The target is a DUF1476 domain-containing protein from Planctomycetota.

Target sequence: MSESGFERREEGFEAKFQAEGDQKFRLEMRRDKLFAQWVSGQLELSGEDAEDYAKTVIRADLQEPGDQDVIAKVQADLAAKGIEISAAELQEELDLCAEDAAAENG

Starting minibinder: HLELDEEKFEAMLERLLLYLKYLADEKGEEAVKKFYEKVPEIADEFERKVKKYVEEVVEAGDETKTLQEVLNKAFFDVLDEVAEELGLN

Here is the predicted structure of the unmutated complex.
Amino acid sequence: MSESGFERREEGFEAKFQAEGDQKFRLEMRRDKLFAQWVSGQLELSGEDAEDYAKTVIRADLQEPGDQDVIAKVQADLAAKGIEISAAELQEELDLCAEDAAAENG
Amino acid sequence: HLELDEEKFEAMLERLLLYLKYLADEKGEEAVKKFYEKVPEIADEFERKVKKYVEEVVEAGDETKTLQEVLNKAFFDVLDEVAEELGLN
């Protein structure tokens, strides 16, 4: 790397936090929370257990770009309880959650 | 051996900072202020852990580990440490 090893892009990070990246990221987190709420209902979780589950869904989304880690995790969790919902059906619900997340702050 | 992909490293660091900022926003203005003051340290610690975990994989001879798996481990370890330190969890 050129100037002092791996450089931090502090100026770029501040701009992202105050411009477009923060807004897009917050909508993604809200979508994930709504999705986790729906899945918690399928898993018959409530209260603290549902809150803990939502955290696991968000953490799965944080691993790599794209929705596949979230879909795969949720599908496995449901299957462990004997509930079979296809990846396509889970993607449809996630898309609805994204629409709901955007509408709630509109 | 496992080599650090700069683009993947920077993308994961950005996500780490965005999520910590998100958590700080939920706690309020004081948490956000502490988060911004901590950004350079968070970035340094993430880089340090990534390098450490790469070295551990190399020393173990574990050819099944990917760079993304190393980045994910470092990501969540730093996230958990910083969130606890700043009271964001």
């Amino acid at each position: 790397m050129s100037e002092s090893g791996f450089e931090r892009r502090e100026e770029g990070f501040e701009a992202k936090f105050q411009a477009e990246g923060d807004q897009k990221f917050r909508l993604e987190m809200r979508r994930d929370k709504l999705f986790a709420q729906w899945v918690s209902g399928q898993l018959e979780l409530s209260g603290e257990d549902a809150e803990d589950y939502a955290k696991t869904v968000i953490r799965a989304d944080l691993q790599e770009p794209g929705d596949q880690d979230v879909i795969a995790k949720v599908q496995a969790d449901l299957a462990a309880k004997g509930i079979e919902i296809s990846a396509a059906e889970l993607q449809e619900e996630l898309d609805l959650c994204a629409e709901d997340a955007a509408a709630e702050n509109g | 051996h496992l080599e650090l992909d700069e683009e993947k490293f920077e993308a994961m660091l950005e996500r780490l900072l965005l999520y910590l900022k998100y958590l700080a926003d939920e706690k309020g203005e004081e948490a956000v202020k502490k988060f911004y003051e901590k950004v350079p340290e968070i970035a340094d610690e993430f880089e340090r852990k990534v390098k450490k975990y790469v070295e551990e994989v190399v020393e173990a001879g574990d050819e099944t580990k990917t760079l993304q798996e190393v980045l994910n481990k470092a990501f969540f370890d730093v996230l958990d440490e910083v969130a606890e330190e700043l009271g964001l969890n």

Every structure and effect described here comes from a structure prediction model, and no binding has been measured.

What do the changes L18Y, Y22W and Y36A do to the starting binder? Its L18 rests on target F17 and F25, Y22 meets target R26, M29 and K33, and Y36 touches target F17.

The design is predicted to bind much more weakly, so the start remains the incumbent. No reliable pose emerges to show which change is responsible.

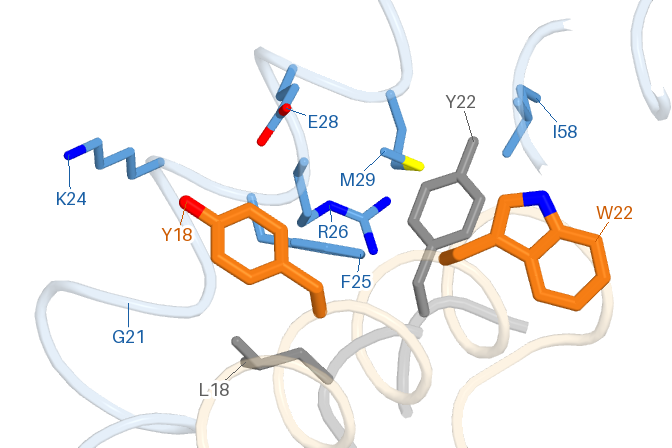
Y22W and L18Y overlaid on the earlier pose, with old side chains gray, new ones orange and target residues, including F25 and M29, blue. Throughout, dashed lines are the polar contacts of just the one model drawn; the description keeps to bonds found in a majority of the models.

How does L18F fare alongside E26R? Binder L18 lies against target F17 and F25, while E26 has no regular partner.

The predicted effect is negative. The binder's placement is uncertain, leaving no contacts to explain the loss.

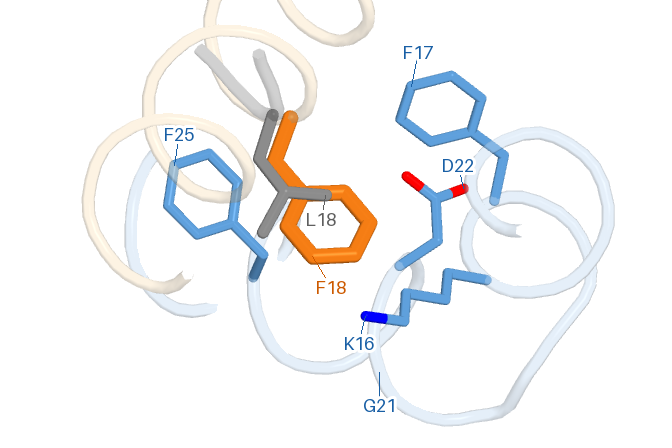
L18F beside target F17, G21 and F25.

What follows from L17M, A43W, K51G and F76N? Binder L17 touches target F13 and F17, and F76 touches target R59, L62 and Q63; the others lack steady contacts.

Predicted binding is far weaker, with no dependable pose. Losing a hydrophobic ring or placing glycine in a helix could each contribute.

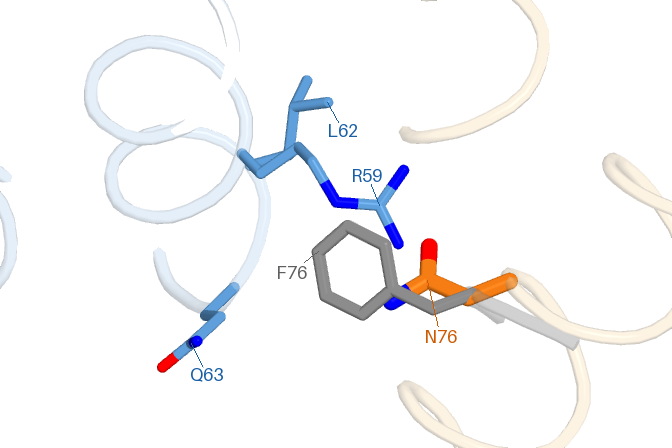
F76N overlaid on the earlier pose near target R59, L62 and Q63.

What about R15K, L18M, Y36M and D80Y? Binder R15 hydrogen-bonds to the backbone of target D61 and L62, L18 and Y36 share target F17, and D80 pairs with target R59.

The predicted effect is strongly negative. The pose is unresolved, though disturbing polar and hydrophobic contacts together is a plausible cause.

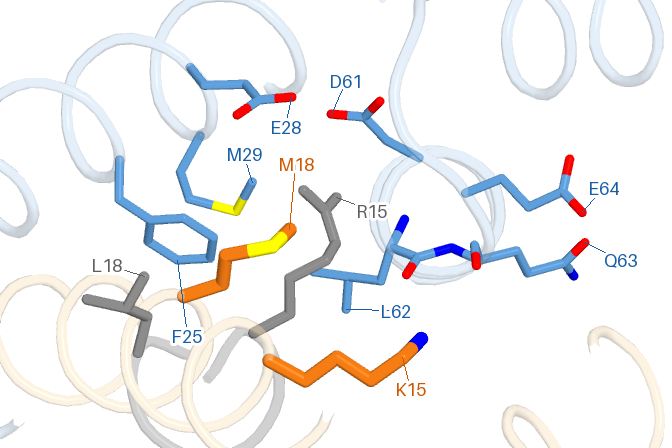
L18M and R15K overlaid on the earlier pose near target F25, D61 and L62.

What if L18Y and Y22W come with M12K and K33R? Binder M12 grazes target L62 and Q63, L18 and Y22 cover the target helix from F17 to K33, and the binder's own K33 has no partner.

This design is predicted to bind more tightly and becomes the incumbent. K12 hydrogen-bonds to the backbone of target L62 and Q63, Y18 extends over target G21 and D22, and W22 reaches target I58. Broader coverage may help, but the same aromatic pair fared badly with Y36A, so context seems to matter.

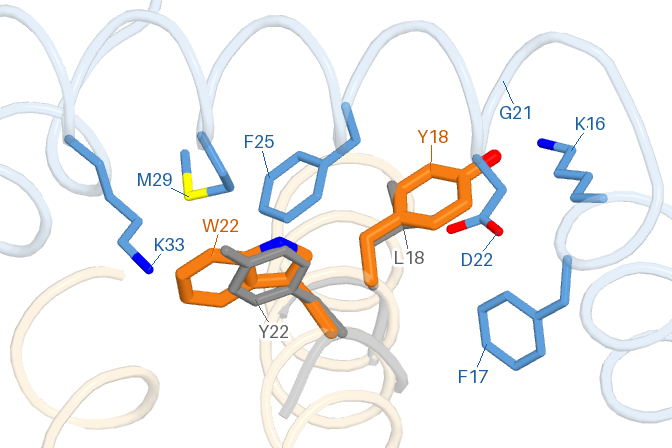
L18Y and Y22W among target F17, G21, F25 and M29.

Where do E10M, R15H, L17F and Y19F lead? Binder E10 forms a salt bridge with target R9, as R15 does with target E28 and D61. L17 touches target F13, and Y19 sits among target F25, M29, I58 and L62.

Much weaker binding is predicted, without a trustworthy pose. Histidine, short and mostly neutral, probably cannot replace arginine's salt bridges, though it is not tested alone.

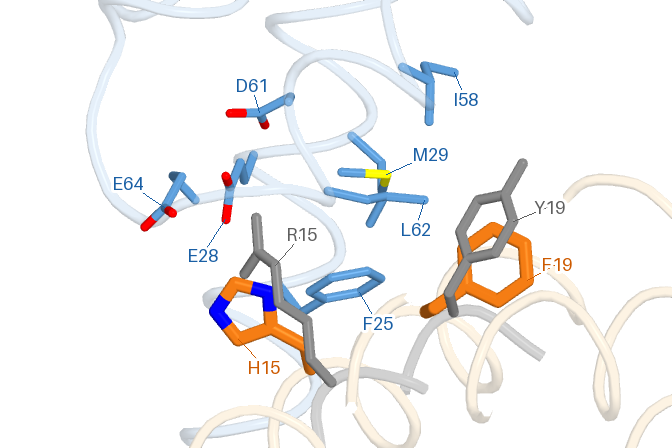
R15H and Y19F overlaid on the earlier pose near target F25, E28, D61 and L62.

How do E10K, E14H and N72Y compare? Binder E10 and E14 pair with target R9 and K16 respectively, and N72 touches target Q63.

The design is predicted to bind more weakly. Y72 hydrogen-bonds to target E64 and the Q63 backbone, but K10 and H14 find no partners. The lost charge pairs may outweigh the gain.

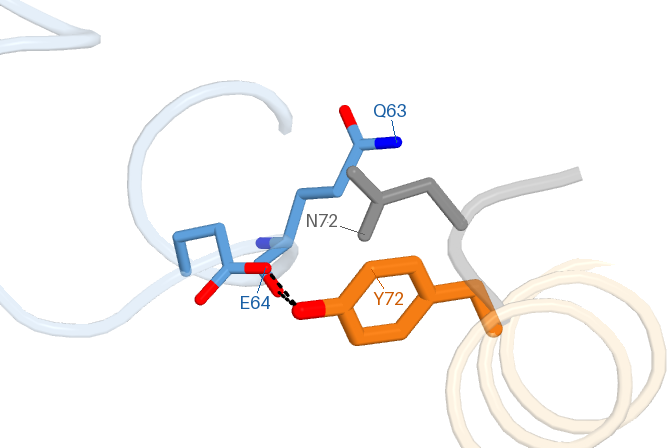
N72Y beside target Q63 and E64.

What happens with K12Q and Q68E? Binder K12 bonds to the backbone of target L62 and Q63, and Q68 leans on target E64.

Here the predicted effect is negative. Neither replacement holds a contact. Lysine may suit the exposed carbonyls at this target helix end, whereas glutamate may be repelled by target E64.

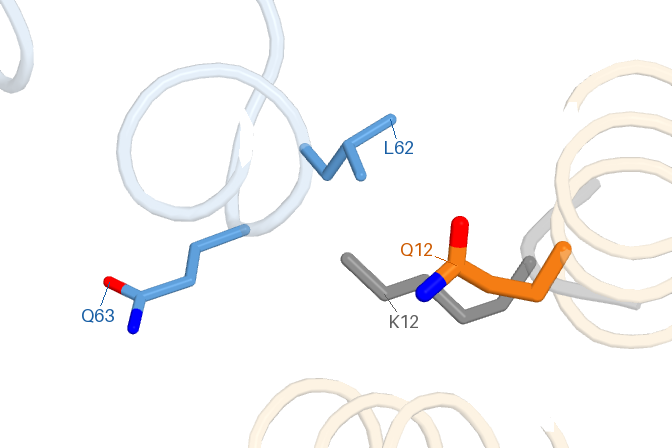
K12Q beside target L62 and Q63.

Do E10S and L17M make a difference? Binder E10 pairs with target R9, and L17 rests on target F13.

Predicted binding is about the same, and the incumbent stays. M17 keeps the contact with target F13, while S10 drops the salt bridge, which therefore looks dispensable.

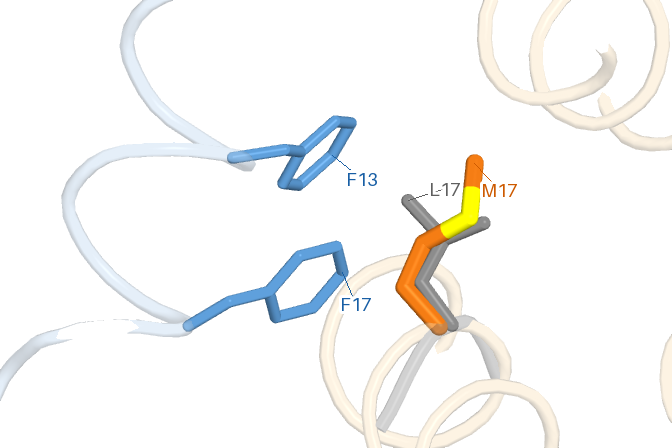
L17M beside target F13 and F17.

What comes of V39A and K51V, two changes in the binder's second helix at positions without steady target contacts?

The predicted effect is positive, and both are carried forward. Binder A39 and P40 now touch target F13, while V51 has no partner. A smaller side chain may let the helix approach more closely, although neither change is isolated.

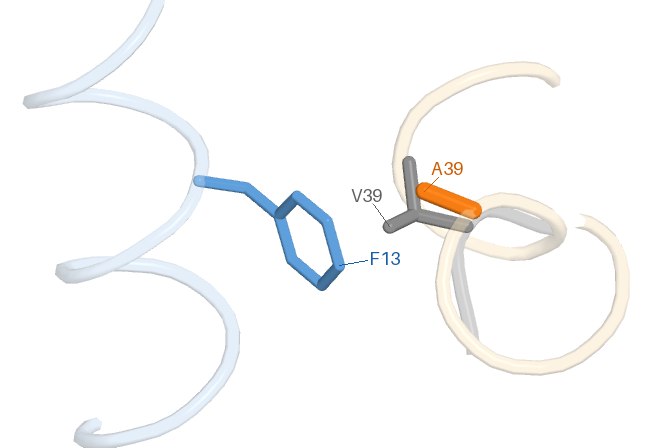
V39A beside target F13.

How does the binder respond to Y18R, Y19M and F76S? Y18 spans the target helix from K16 to F25, Y19 meets target F25, M29, I58 and L62, and F76 covers target R59, L62 and Q63.

It is predicted to bind far more weakly. R18 and M19 reach less of the target, and S76 loses contact, suggesting that the missing aromatic surface is costly.

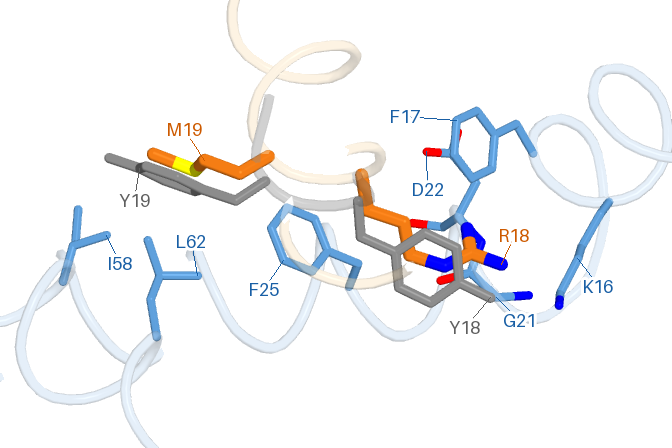
Y18R and Y19M among target F17, G21, F25 and L62.

What is the effect of F9V, V54F and L79A? Binder L79 brushes target R59, and the others have no lasting contact.

Tighter binding is predicted, making this the incumbent. None of the new residues engages the target, and Y19 loses target M29 and I58, so the contacts do not explain the gain. The binder's own helices may fit together differently.

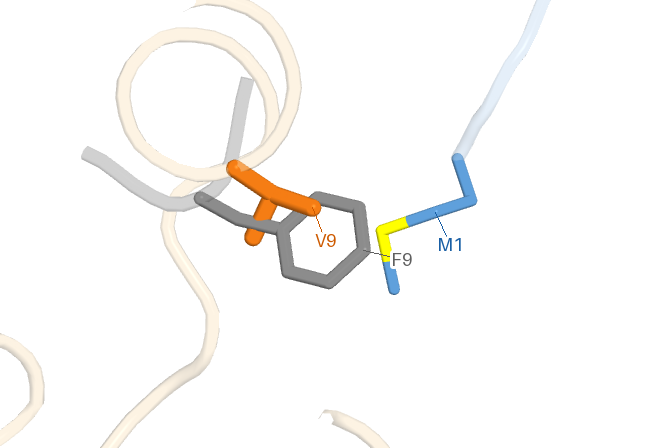
F9V with target M1.

What do E6G, R15H, Y18D and Q68E bring? Binder E6 has no partner, R15 bridges target E28 and D61, Y18 lies over target G21 and its neighbors, and Q68 meets target Q63 and E64.

The predicted effect is large and negative. H15 shifts toward target D22, D18 pairs with target R26 but covers less surface, and E68 disengages. The new polar contacts apparently cannot replace the arginine bridges and tyrosine packing.

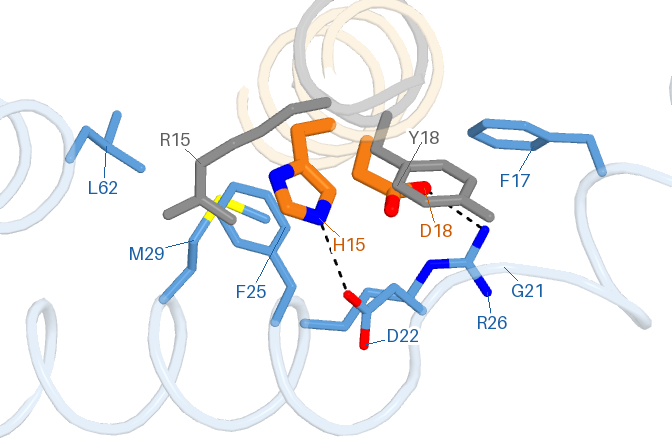
Y18D and R15H among target F17, D22, F25 and R26.

How about Y18L, Y19R and A39S? Binder Y18 covers target G21 and bonds to the backbone of target K16, Y19 touches target F25 and L62, and A39 meets target F13.

This design is predicted to bind much more weakly. L18 loses target K16, and S39 loses target F13. R19 retains its neighbors, but its charge probably suits that hydrophobic patch poorly.

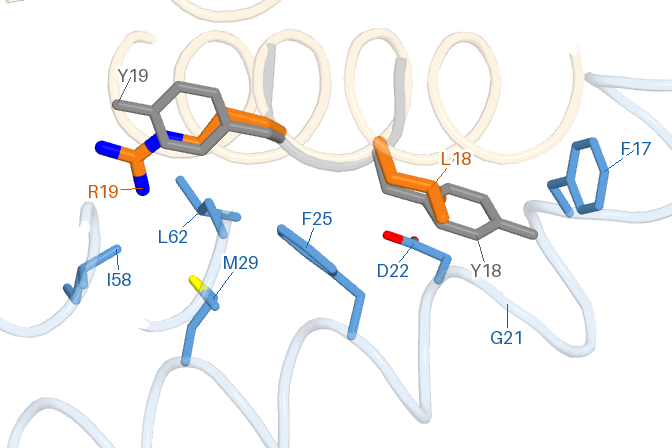
Y18L and Y19R among target F17, F25 and L62.

What results from E6P, E10G, W22Y and D25E? Binder E6 and E10 make little or no contact, W22 spans target F25, R26, M29, K33 and I58, and D25 pairs with target R26.

Predicted binding weakens. Y22 retains only target M29, while E25 keeps the salt bridge but approaches the like charge of target D22. Reduced coverage, repulsion and a loosened helix are all possible causes.

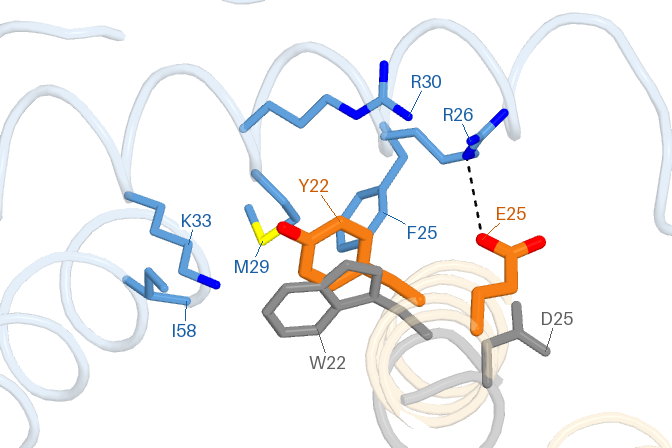
W22Y and D25E among target R26, M29, K33 and I58.

Do E6P, Y36A and D77E alter the picture? Of these binder positions, only Y36 has a steady contact, with target F17.

The predicted effect is neutral, and the changes are not kept. A36 gives up that contact, suggesting that this incumbent can spare the ring.

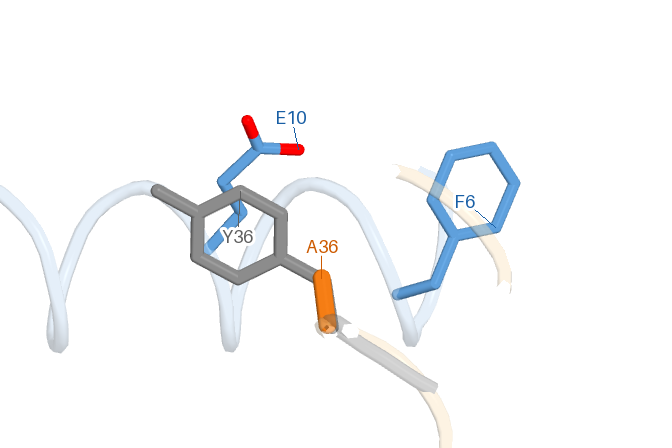
Y36A near target F6 and E10, with the old binder overlaid on the new pose.

How do L17Y, Y18R, Y19F and F76Y perform? Binder L17 touches target F13, Y18 stretches from target K16 to F25, Y19 meets target F25 and L62, and F76 covers target R59, L62 and Q63.

Far weaker binding is predicted. Y17 gains neighbors and F19 keeps its own, but R18 loses target K16 and D22, and Y76 loses target L62. Every design replacing Y18 fares badly, which implicates that position without isolating it.

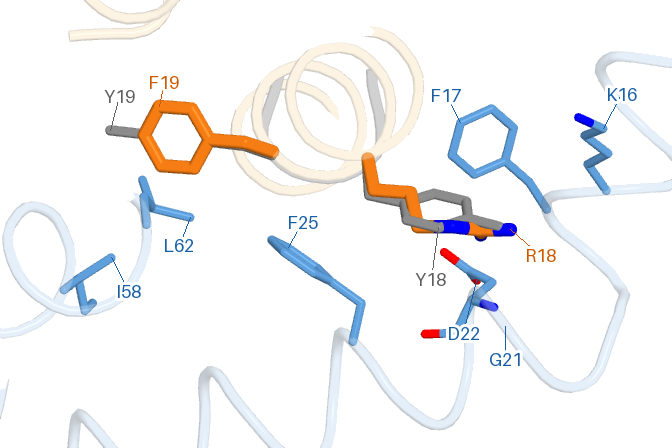
Y18R and Y19F among target K16, D22, F25 and L62.

What if Y36A is paired with K49R? Binder Y36 rests on target F17, and K49 has no target partner.

Predicted binding is essentially unchanged, so the incumbent stands. A36 only skims target E10 and E14, and R49 makes no steady contact. The ring again appears optional, so its removal alone may not explain the first design's result.

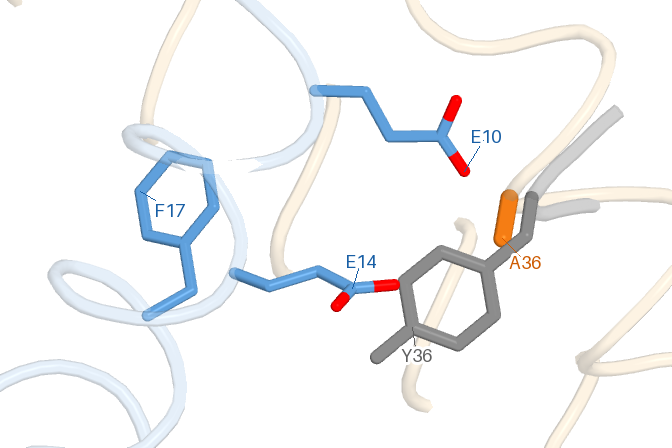
Y36A near target E10, E14 and F17.

The best design carries F9V, M12K, L18Y, Y22W, K33R, V39A, K51V, V54F and L79A, and is predicted to bind much more tightly than the start.

Final sequence: HLELDEEKVEAKLERLLYYLKWLADEKGEEAVRKFYEKAPEIADEFERKVVKYFEEVVEAGDETKTLQEVLNKAFFDVADEVAEELGLN

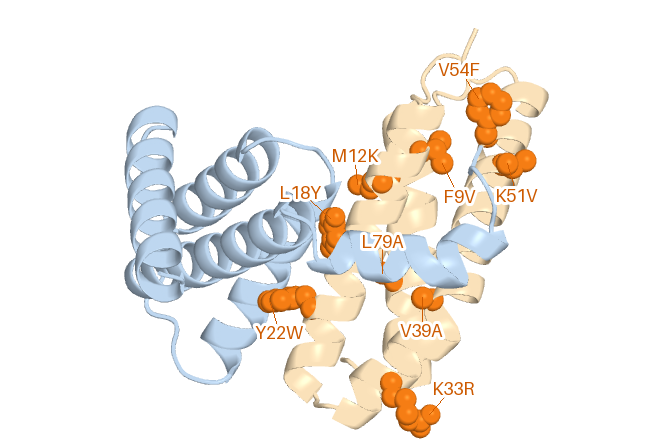
The final complex, with the target pale blue, the binder pale orange and side chains that differ from the start as orange spheres.

The predictions favor a binder whose first helix presents broad aromatic side chains: Y18 over target G21 between F17 and F25, Y19 against target F25 and L62, and W22 reaching target M29 and I58. They also favor positive residues nearby, with R15 bridging target E28 and D61, and K12 meeting the backbone of target L62 and Q63. On the flanks, a small A39 accommodates target F13, F76 covers target L62, and a neutral Q68 sits beside target E64. Acidic binder residues E14, D25, D44 and D80 complement target K16, R26, R9 and R59 respectively.

Because the changes come in groups, these preferences are inferences. Binder positions 10 and 36 appear tolerant, but the predictions argue against shrinking the central aromatics or exchanging them for charged residues, shortening R15, putting a small polar residue at 76, or placing an acid at 68.